# A minibinder against 4-carboxymuconolactone decarboxylase

The starting design was an 82-residue minibinder that laid its first and third helices against a largely helical surface of 4-carboxymuconolactone decarboxylase from Lysinibacillus.

Target sequence: MIFAYGDIYSRPGLDAKKRALVVITAVVTQGATPQTKTHITRGLHAGLTPIEIVEALLQLVPYIGFPRVQNALTIAQQVFQEKQLMVK

Starting binder: MSKAERIEAIYALGYAVIIEAGENGWDIKTALREFKRRVKQFLREDDGDDDDDDEEAVRQQLQMIRLVASVREVDKKRKKKQ

This is the structural model for those sequences.
């Protein structure tokens, strides 16, 4: 499992920030709350900014509806507060 | 309209304000005021009584507007310091 994940992330043709957005989109679409928190955190470590993450989540509303996106934004807010990237 | 449709309409109003605020450079105070104005008008025109689900949907949208506006403000400050 770990080796398969590492192989995909190191492939050329898509940078780490873009790969993080794809994964965030996938886990948010599934409604997977623990994985959503994990991958938003990893996205920040890959260089995504809070505004990039928020805009990506807003992009999903037409495709997955308001409740899942609102939940994902709440999780993002928690991560941003824990990392002191926004005021509590 | 049905209760579910009212809730979706309230969500859509919040989303529209979030988008317009970004496009027009509205600060958080303006975005919140505009949302409150639109939702008050919507609830009055729908001829429905306020209930707990309407109030919760409004509260959720206020929270989302505040969240997005806050992130935009931090991003503006980051770009200004570059």
């Amino acid at each position: 499992m770990i080796f398969a994940y590492g192989d995909i992330y190191s492939r050329p043709g898509l940078d780490a920030k873009k790969r993080a957005l794809v994964v965030i989109t996938a886990v948010v679409t599934q409604g997977a709350t623990p994985q959503t928190k994990t991958h938003i955190t990893r996205g920040l470590h890959a260089g995504l900014t809070p505004i990039e993450i928020v805009e990506a989540l807003l992009q999903l509303v037409p495709y997955i509806g308001f409740p899942r996106v609102q939940n994902a934004l709440t999780i993002a807010q928690q991560v941003f507060q824990e990392k002191q990237l926004m005021v509590k | 309209m049905s209760k579910a449709e009212r809730i979706e309409a309230i969500y859509a109003l919040g989303y529209a304000v979030i988008i317009e605020a970004g496009e027009n450079g509205w600060d958080i105070k303006t975005a919140l005021r505009e949302f409150k104005r639109r939702v008050k008008q919507f609830l009055r025109e729908d001829d429905g009584d306020d209930d707990d689900d309407d109030e919760e949907a409004v509260r959720q949208q206020l929270q989302m507007i505040r969240l997005v506006a806050s992130v935009r403000e931090v991003d503006k400050k980051r770009k200004k310091k570059q």

Nothing here rests on binding measurements: every structure and outcome was computed.

On the binder's helix 1, Glu8, Tyr11, Ala12 and Tyr15 gathered around the target's Phe66. Tyr11 also reached target Gln70, and Ile18 met target Leu58. Tyr15 lay against the target's Leu58 and Val61 and hydrogen-bonded to the Leu58 backbone.

On helix 3, Met64 touched the target's Gln70 and Leu73, and Leu67 its Leu73, Gln77 and Met86. The binder's Val68, Val71 and Asp75 together covered the target's Pro50, Ile51, Val54 and Phe80, while Arg72 formed a salt bridge with target Glu55.

At each step, mutations were made in the parent sequence, meaning the best design so far, and the result was compared with it.

## The two contact helices

The first step combined Y15L, L67V and D75W, and the result was far inferior by the score. On helix 1, Leu15 kept only target Phe66, giving up Leu58, Val61 and the hydrogen bond. On helix 3, the shorter Val67 no longer reached target Met86, while Trp75 spread from target Ile51 onto Thr49 and Pro50. The added bulk apparently could not compensate for shrinking two central side chains.

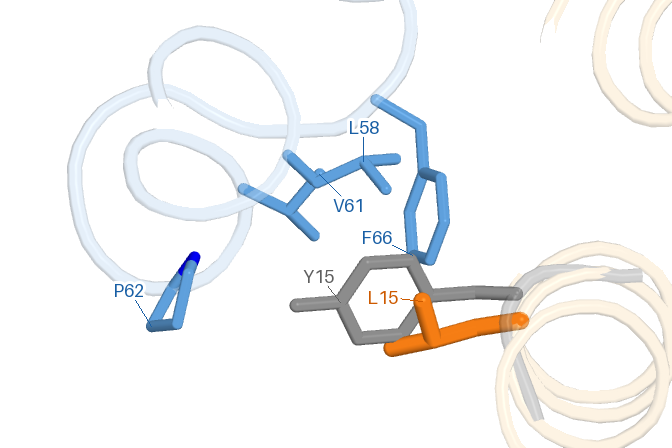
Y15L beside target Leu58, Val61, Pro62 and Phe66, with the old side chain gray, the new one orange and the target's residues blue. Each close-up shows one of several predicted models, with close polar atoms joined by dashes; some don't hold up in repeat predictions, and the text doesn't count them.

With E8V and V74Y, the design was level with the parent sequence, which was retained. Val8 only grazed target Phe66, where the glutamate had rested against it. Tyr74, on helix 3, settled on the target's loop residues Leu85 and Met86, whereas valine had just brushed Leu85. Gains and losses may have cancelled.

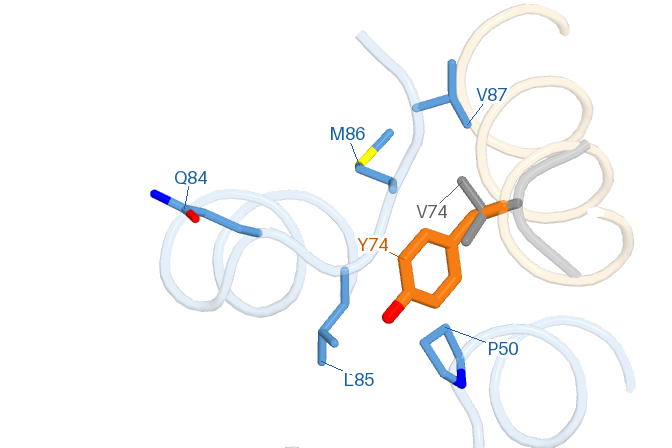
V74Y with target Pro50, Gln84, Leu85, Met86 and Val87.

Next came I18R and M64R, far inferior by the score. The binder could no longer be placed reliably on the target. Both original side chains had been nonpolar and had met target leucines, Leu58 and Leu73 respectively, so the cost of burying charge there is a plausible explanation.

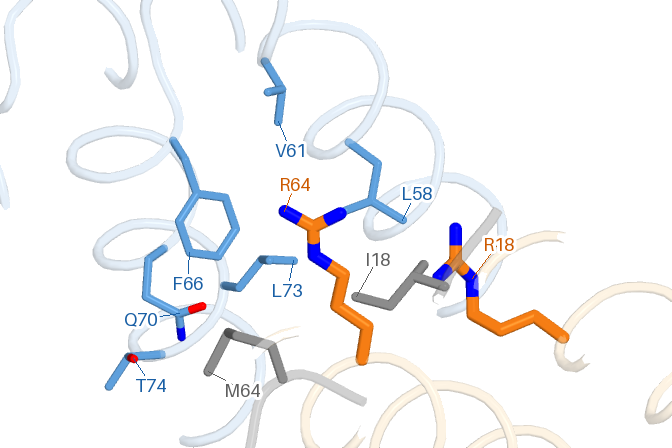
M64R and I18R with target Leu58, Val61, Phe66, Gln70, Leu73 and Thr74.

E8F, M64E and R72K together made a much inferior design. Phe8 met target Phe66, as glutamate had. Glu64 lost target Gln70 and left a carboxylate against nonpolar Leu73. Lys72 kept its positive charge but traded the salt bridge with target Glu55 for contact with Ile51. Either helix 3 mutation could have been costly.

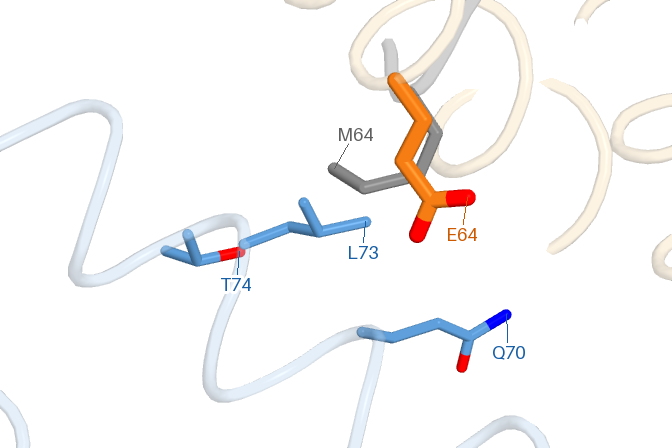
M64E near target Gln70, Leu73 and Thr74.

## Around the target's Phe66 and Leu58

The score put the pair Y11I and Q61F far below the parent sequence. Ile11 held target Phe66 but fell short of Gln70. On helix 3, Phe61 reached target Phe66, where glutamine had only skimmed Gln70. The binder's Tyr15 meanwhile lost its packing against target Leu58 and Phe66, suggesting that the new arrangement disturbed the existing aromatic cluster.

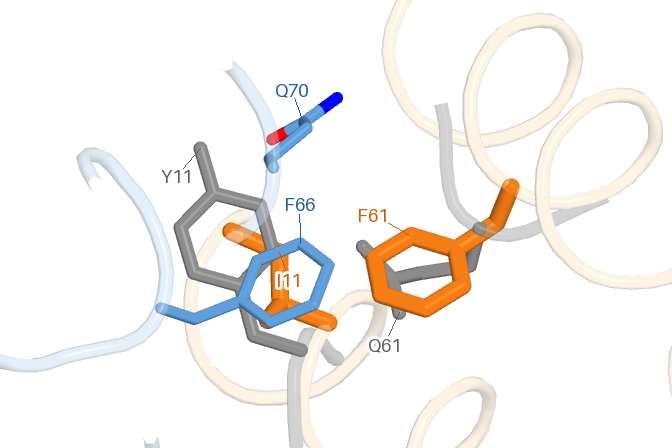
Y11I and Q61F beside target Phe66 and Gln70.

A variant carrying Y15Q and V68A was greatly inferior by the score, and its position on the target was uncertain. Glutamine can form hydrogen bonds, but it lacks the flat ring that had covered target Leu58, Val61 and Phe66. Alanine offers less surface to target Val54 than valine did. Both helices probably lost support at once.

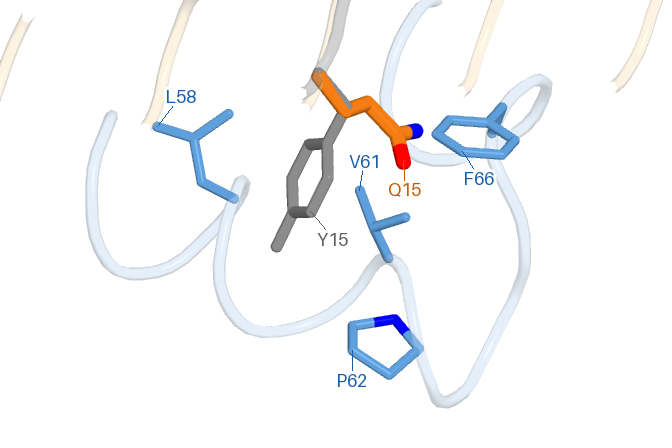
Y15Q, with the variant laid onto the earlier design's pose, near target Leu58, Val61, Pro62 and Phe66.

The following step, A12R with I18V and D75L, was far inferior too. Arg12 still touched target Phe66 and Leu75 still touched target Ile51, but Val18 hardly reached target Leu58. Elsewhere, the binder's Tyr15 lost its hydrogen bond, Val71 left target Val54, and Tyr11 moved from target Gln70 to Pro67. Fitting arginine into an alanine's space may have shifted the binder.

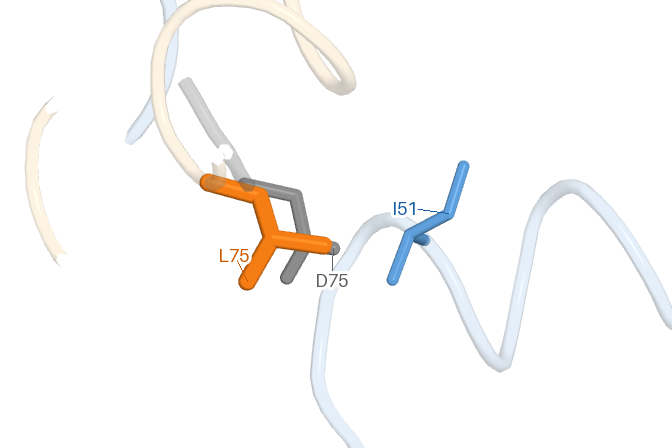
D75L next to target Ile51.

For E8G, Q61N and Q63L, the score was again far inferior. Gly8 lost target Phe66. On helix 3, Asn61 stayed at the margin of target Gln70, and position 63 had no lasting contact before or after. These small changes hardly explain the result, although glycine may have destabilized helix 1.

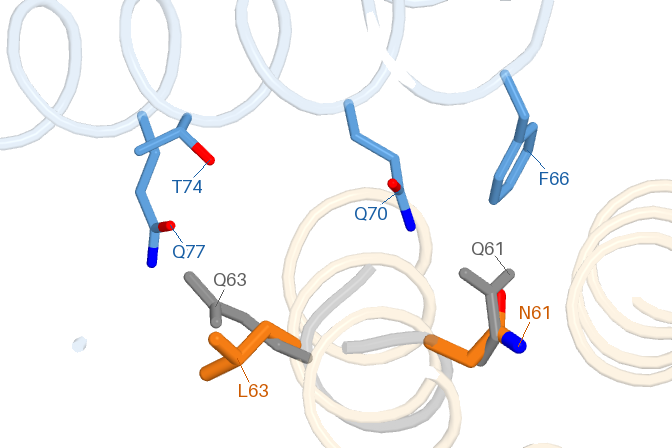
Q61N and Q63L with target Phe66, Gln70, Thr74 and Gln77.

Y11N with Y15F was inferior by the score. Asn11 kept target Phe66 but lost Gln70. Phe15 still covered target Val61 and Phe66, but it left Leu58 and had no hydroxyl to offer that residue's backbone. The ring thus appeared to do only part of the tyrosine's job, though the two mutations could not be separated.

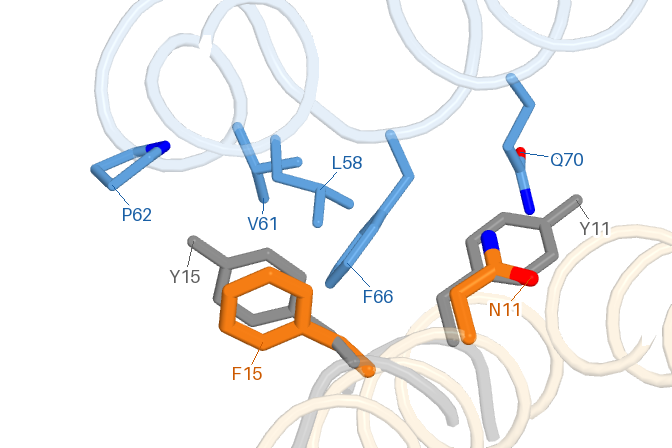
Y15F and Y11N with target Leu58, Val61, Pro62, Phe66 and Gln70.

## The target's Leu73 to Met86 patch and its neighbours

The next step brought I19M, L67F and V74I, and the score rated it superior. Phe67 kept the leucine's contacts with target Leu73, Gln77 and Met86 and added Val54, Ala76 and Phe80. Ile74 rested on target Met86 instead of brushing Leu85. On helix 1, Met19 lightly touched target Leu58, where isoleucine had made no lasting contact. A ring filling a mostly nonpolar hollow is the likeliest explanation, although it was not tested alone. All three mutations were carried into the new parent sequence.

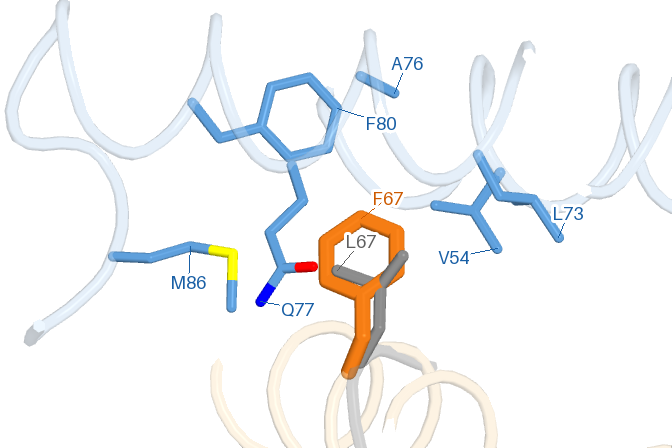
L67F among target Val54, Leu73, Ala76, Gln77, Phe80 and Met86.

Against this parent sequence, Y11G, Y15F and Q63K were inferior by the score. Gly11 lost target Gln70 and scarcely met Phe66. Phe15 kept all the tyrosine's packing this time, but not its hydrogen bond. In the parent sequence, the binder's Gln63 had a hydrogen bond to target Gln77, whereas Lys63 only skirted Thr74 and Gln77. A missing ring and two missing hydrogen bonds could account for the decline.

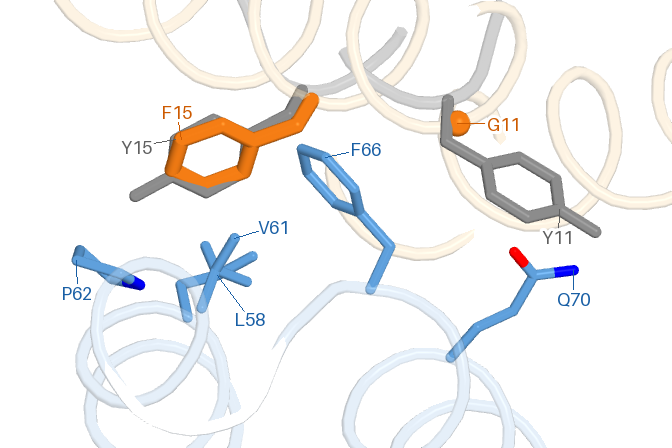
Y15F and Y11G with target Leu58, Val61, Pro62, Phe66 and Gln70.

Combining Y11V, V68E and S70Y gave a far inferior design, for which no dependable binding position emerged. Valine removed the ring at position 11, and glutamate put a charge where Val68 had met nonpolar target Val54. Tyrosine added bulk on helix 3, where Ser70 had just grazed target Met86. Any of these could have upset the fit.

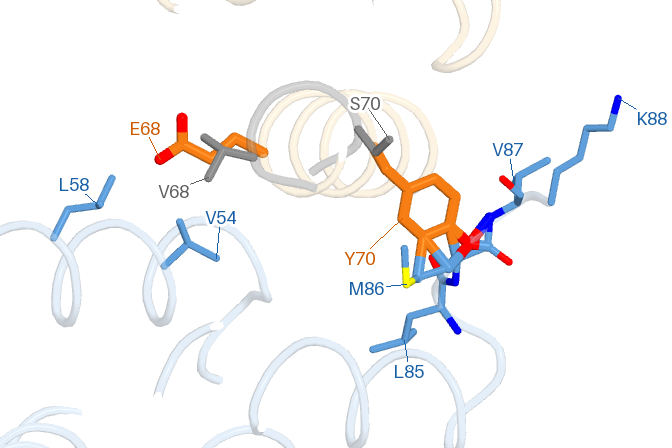
S70Y and V68E with target Val54, Leu58, Leu85, Met86, Val87 and Lys88.

Y11F and F67K were much inferior by the score. Phe11 preserved the tyrosine's contacts with target Phe66 and Gln70. Lys67 hydrogen-bonded to target Thr74 and stayed against Gln77, but abandoned Val54, Leu73, Ala76, Phe80 and Met86. The contacts point to the lysine, whose charged tip is poorly suited to that nonpolar hollow.

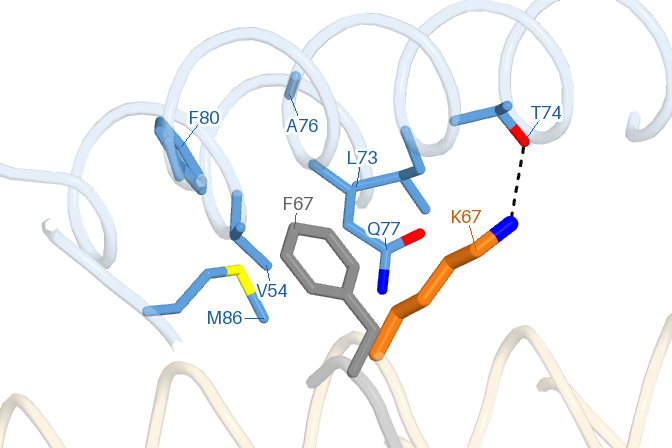
F67K with target Val54, Leu73, Thr74, Ala76, Gln77, Phe80 and Met86.

## From the target's Phe66 across to Ile51

The score ranked E8M, Y11L and D75M as far inferior. Met8 added target Pro67 to its contact with Phe66, and Met75 lay on target Ile51 as aspartate had. Leu11 held target Phe66 but lost Gln70, like the other nonaromatic side chains that could be placed at this position. Nonpolar character alone seemed not to replace the ring's reach.

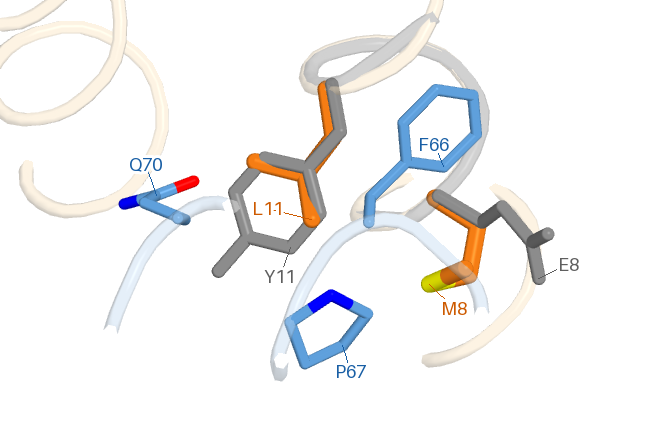
Y11L and E8M beside target Phe66, Pro67 and Gln70.

E8K, F67Y and D75N also came out greatly inferior. Lys8 drifted off target Phe66, while Asn75 remained on target Ile51. Tyr67 gained a hydrogen bond to the backbone of target Gln77 but lost Val54 and Ala76, and the binder's Val71 slipped off target Phe80. The hydroxyl may have kept the ring from seating fully, though the two charge changes could also have contributed.

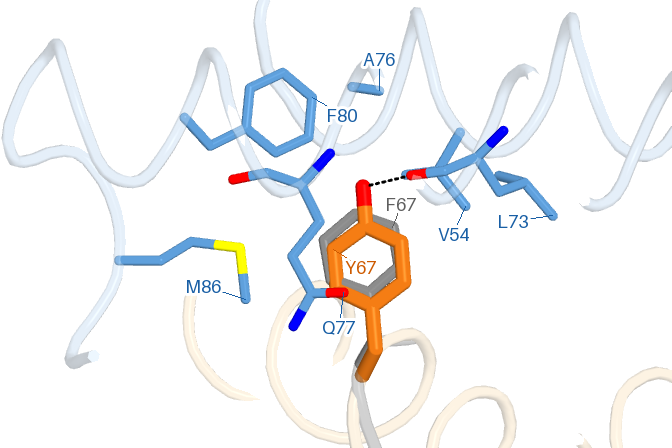
F67Y with target Val54, Leu73, Ala76, Gln77, Phe80 and Met86.

Y11W and M64I produced a design that was superior by the score. Trp11 retained target Phe66 and Gln70 and extended onto Pro67, where a broad indole ring suits the flat face of proline. Ile64 stayed nonpolar and met target Gln70, whereas the methionine in this parent sequence had met Leu73. Wider aromatic coverage plausibly helped, but the credit belongs to the pair, and both mutations were kept.

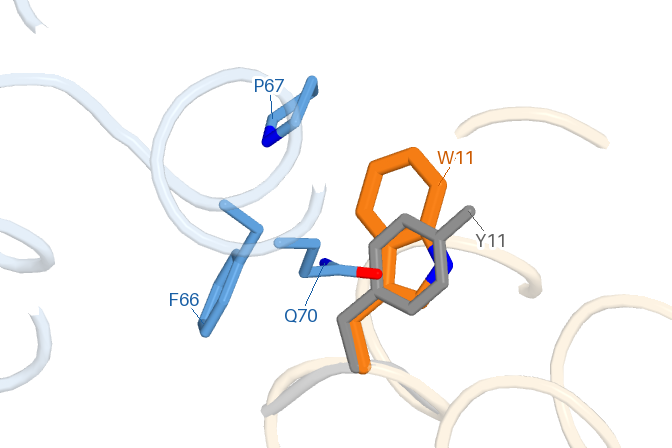
Y11W beside target Phe66, Pro67 and Gln70.

## What this target asks of a binder

The best design carried Y11W, I19M, M64I, L67F and V74I. It was far superior to the starting design by the score, and its interface was predicted with confidence.

Final binder: MSKAERIEAIWALGYAVIMEAGENGWDIKTALREFKRRVKQFLREDDGDDDDDDEEAVRQQLQIIRFVASVREIDKKRKKKQ

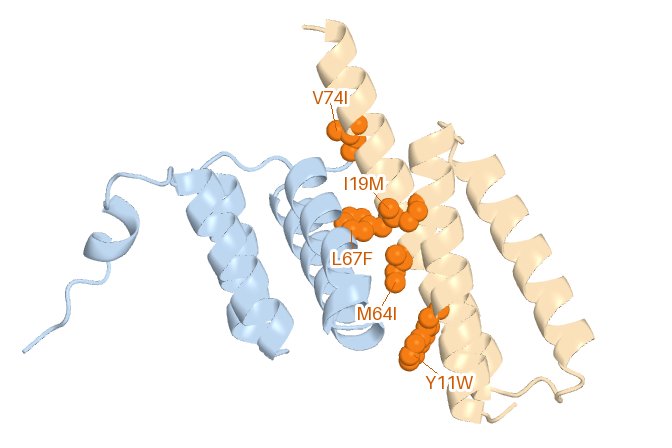
The whole final complex, with the target pale blue, the binder pale orange and the side chains that differ from the start as orange spheres.

Because mutations always came in groups, the preferences at single positions are inferences. The predictions favor three aromatic anchors on the binder. Tryptophan at 11 spans the target's Phe66, Pro67 and Gln70. Tyrosine at 15 covers the target's Leu58, Val61 and Phe66 and bonds to the Leu58 backbone. Phenylalanine at 67 fills the hollow lined by the target's Val54, Leu73, Ala76, Gln77, Phe80 and Met86.

Around these anchors, the predictions favor a small alanine at binder position 12, isoleucine at 18, 64 and 74, and valine at 68 and 71. The binder's polar contacts came from Arg72 to target Glu55, Gln60 to target Gln70, and Gln63 to target Gln77. Asp75 is worth keeping, since every design that replaced it was far inferior, although the contacts do not show why.

The predictions argue against charge at binder positions 18, 64, 67 and 68, against losing the ring at 11 or the hydroxyl at 15, and against exchanging close nonpolar packing at 67 for a new hydrogen bond.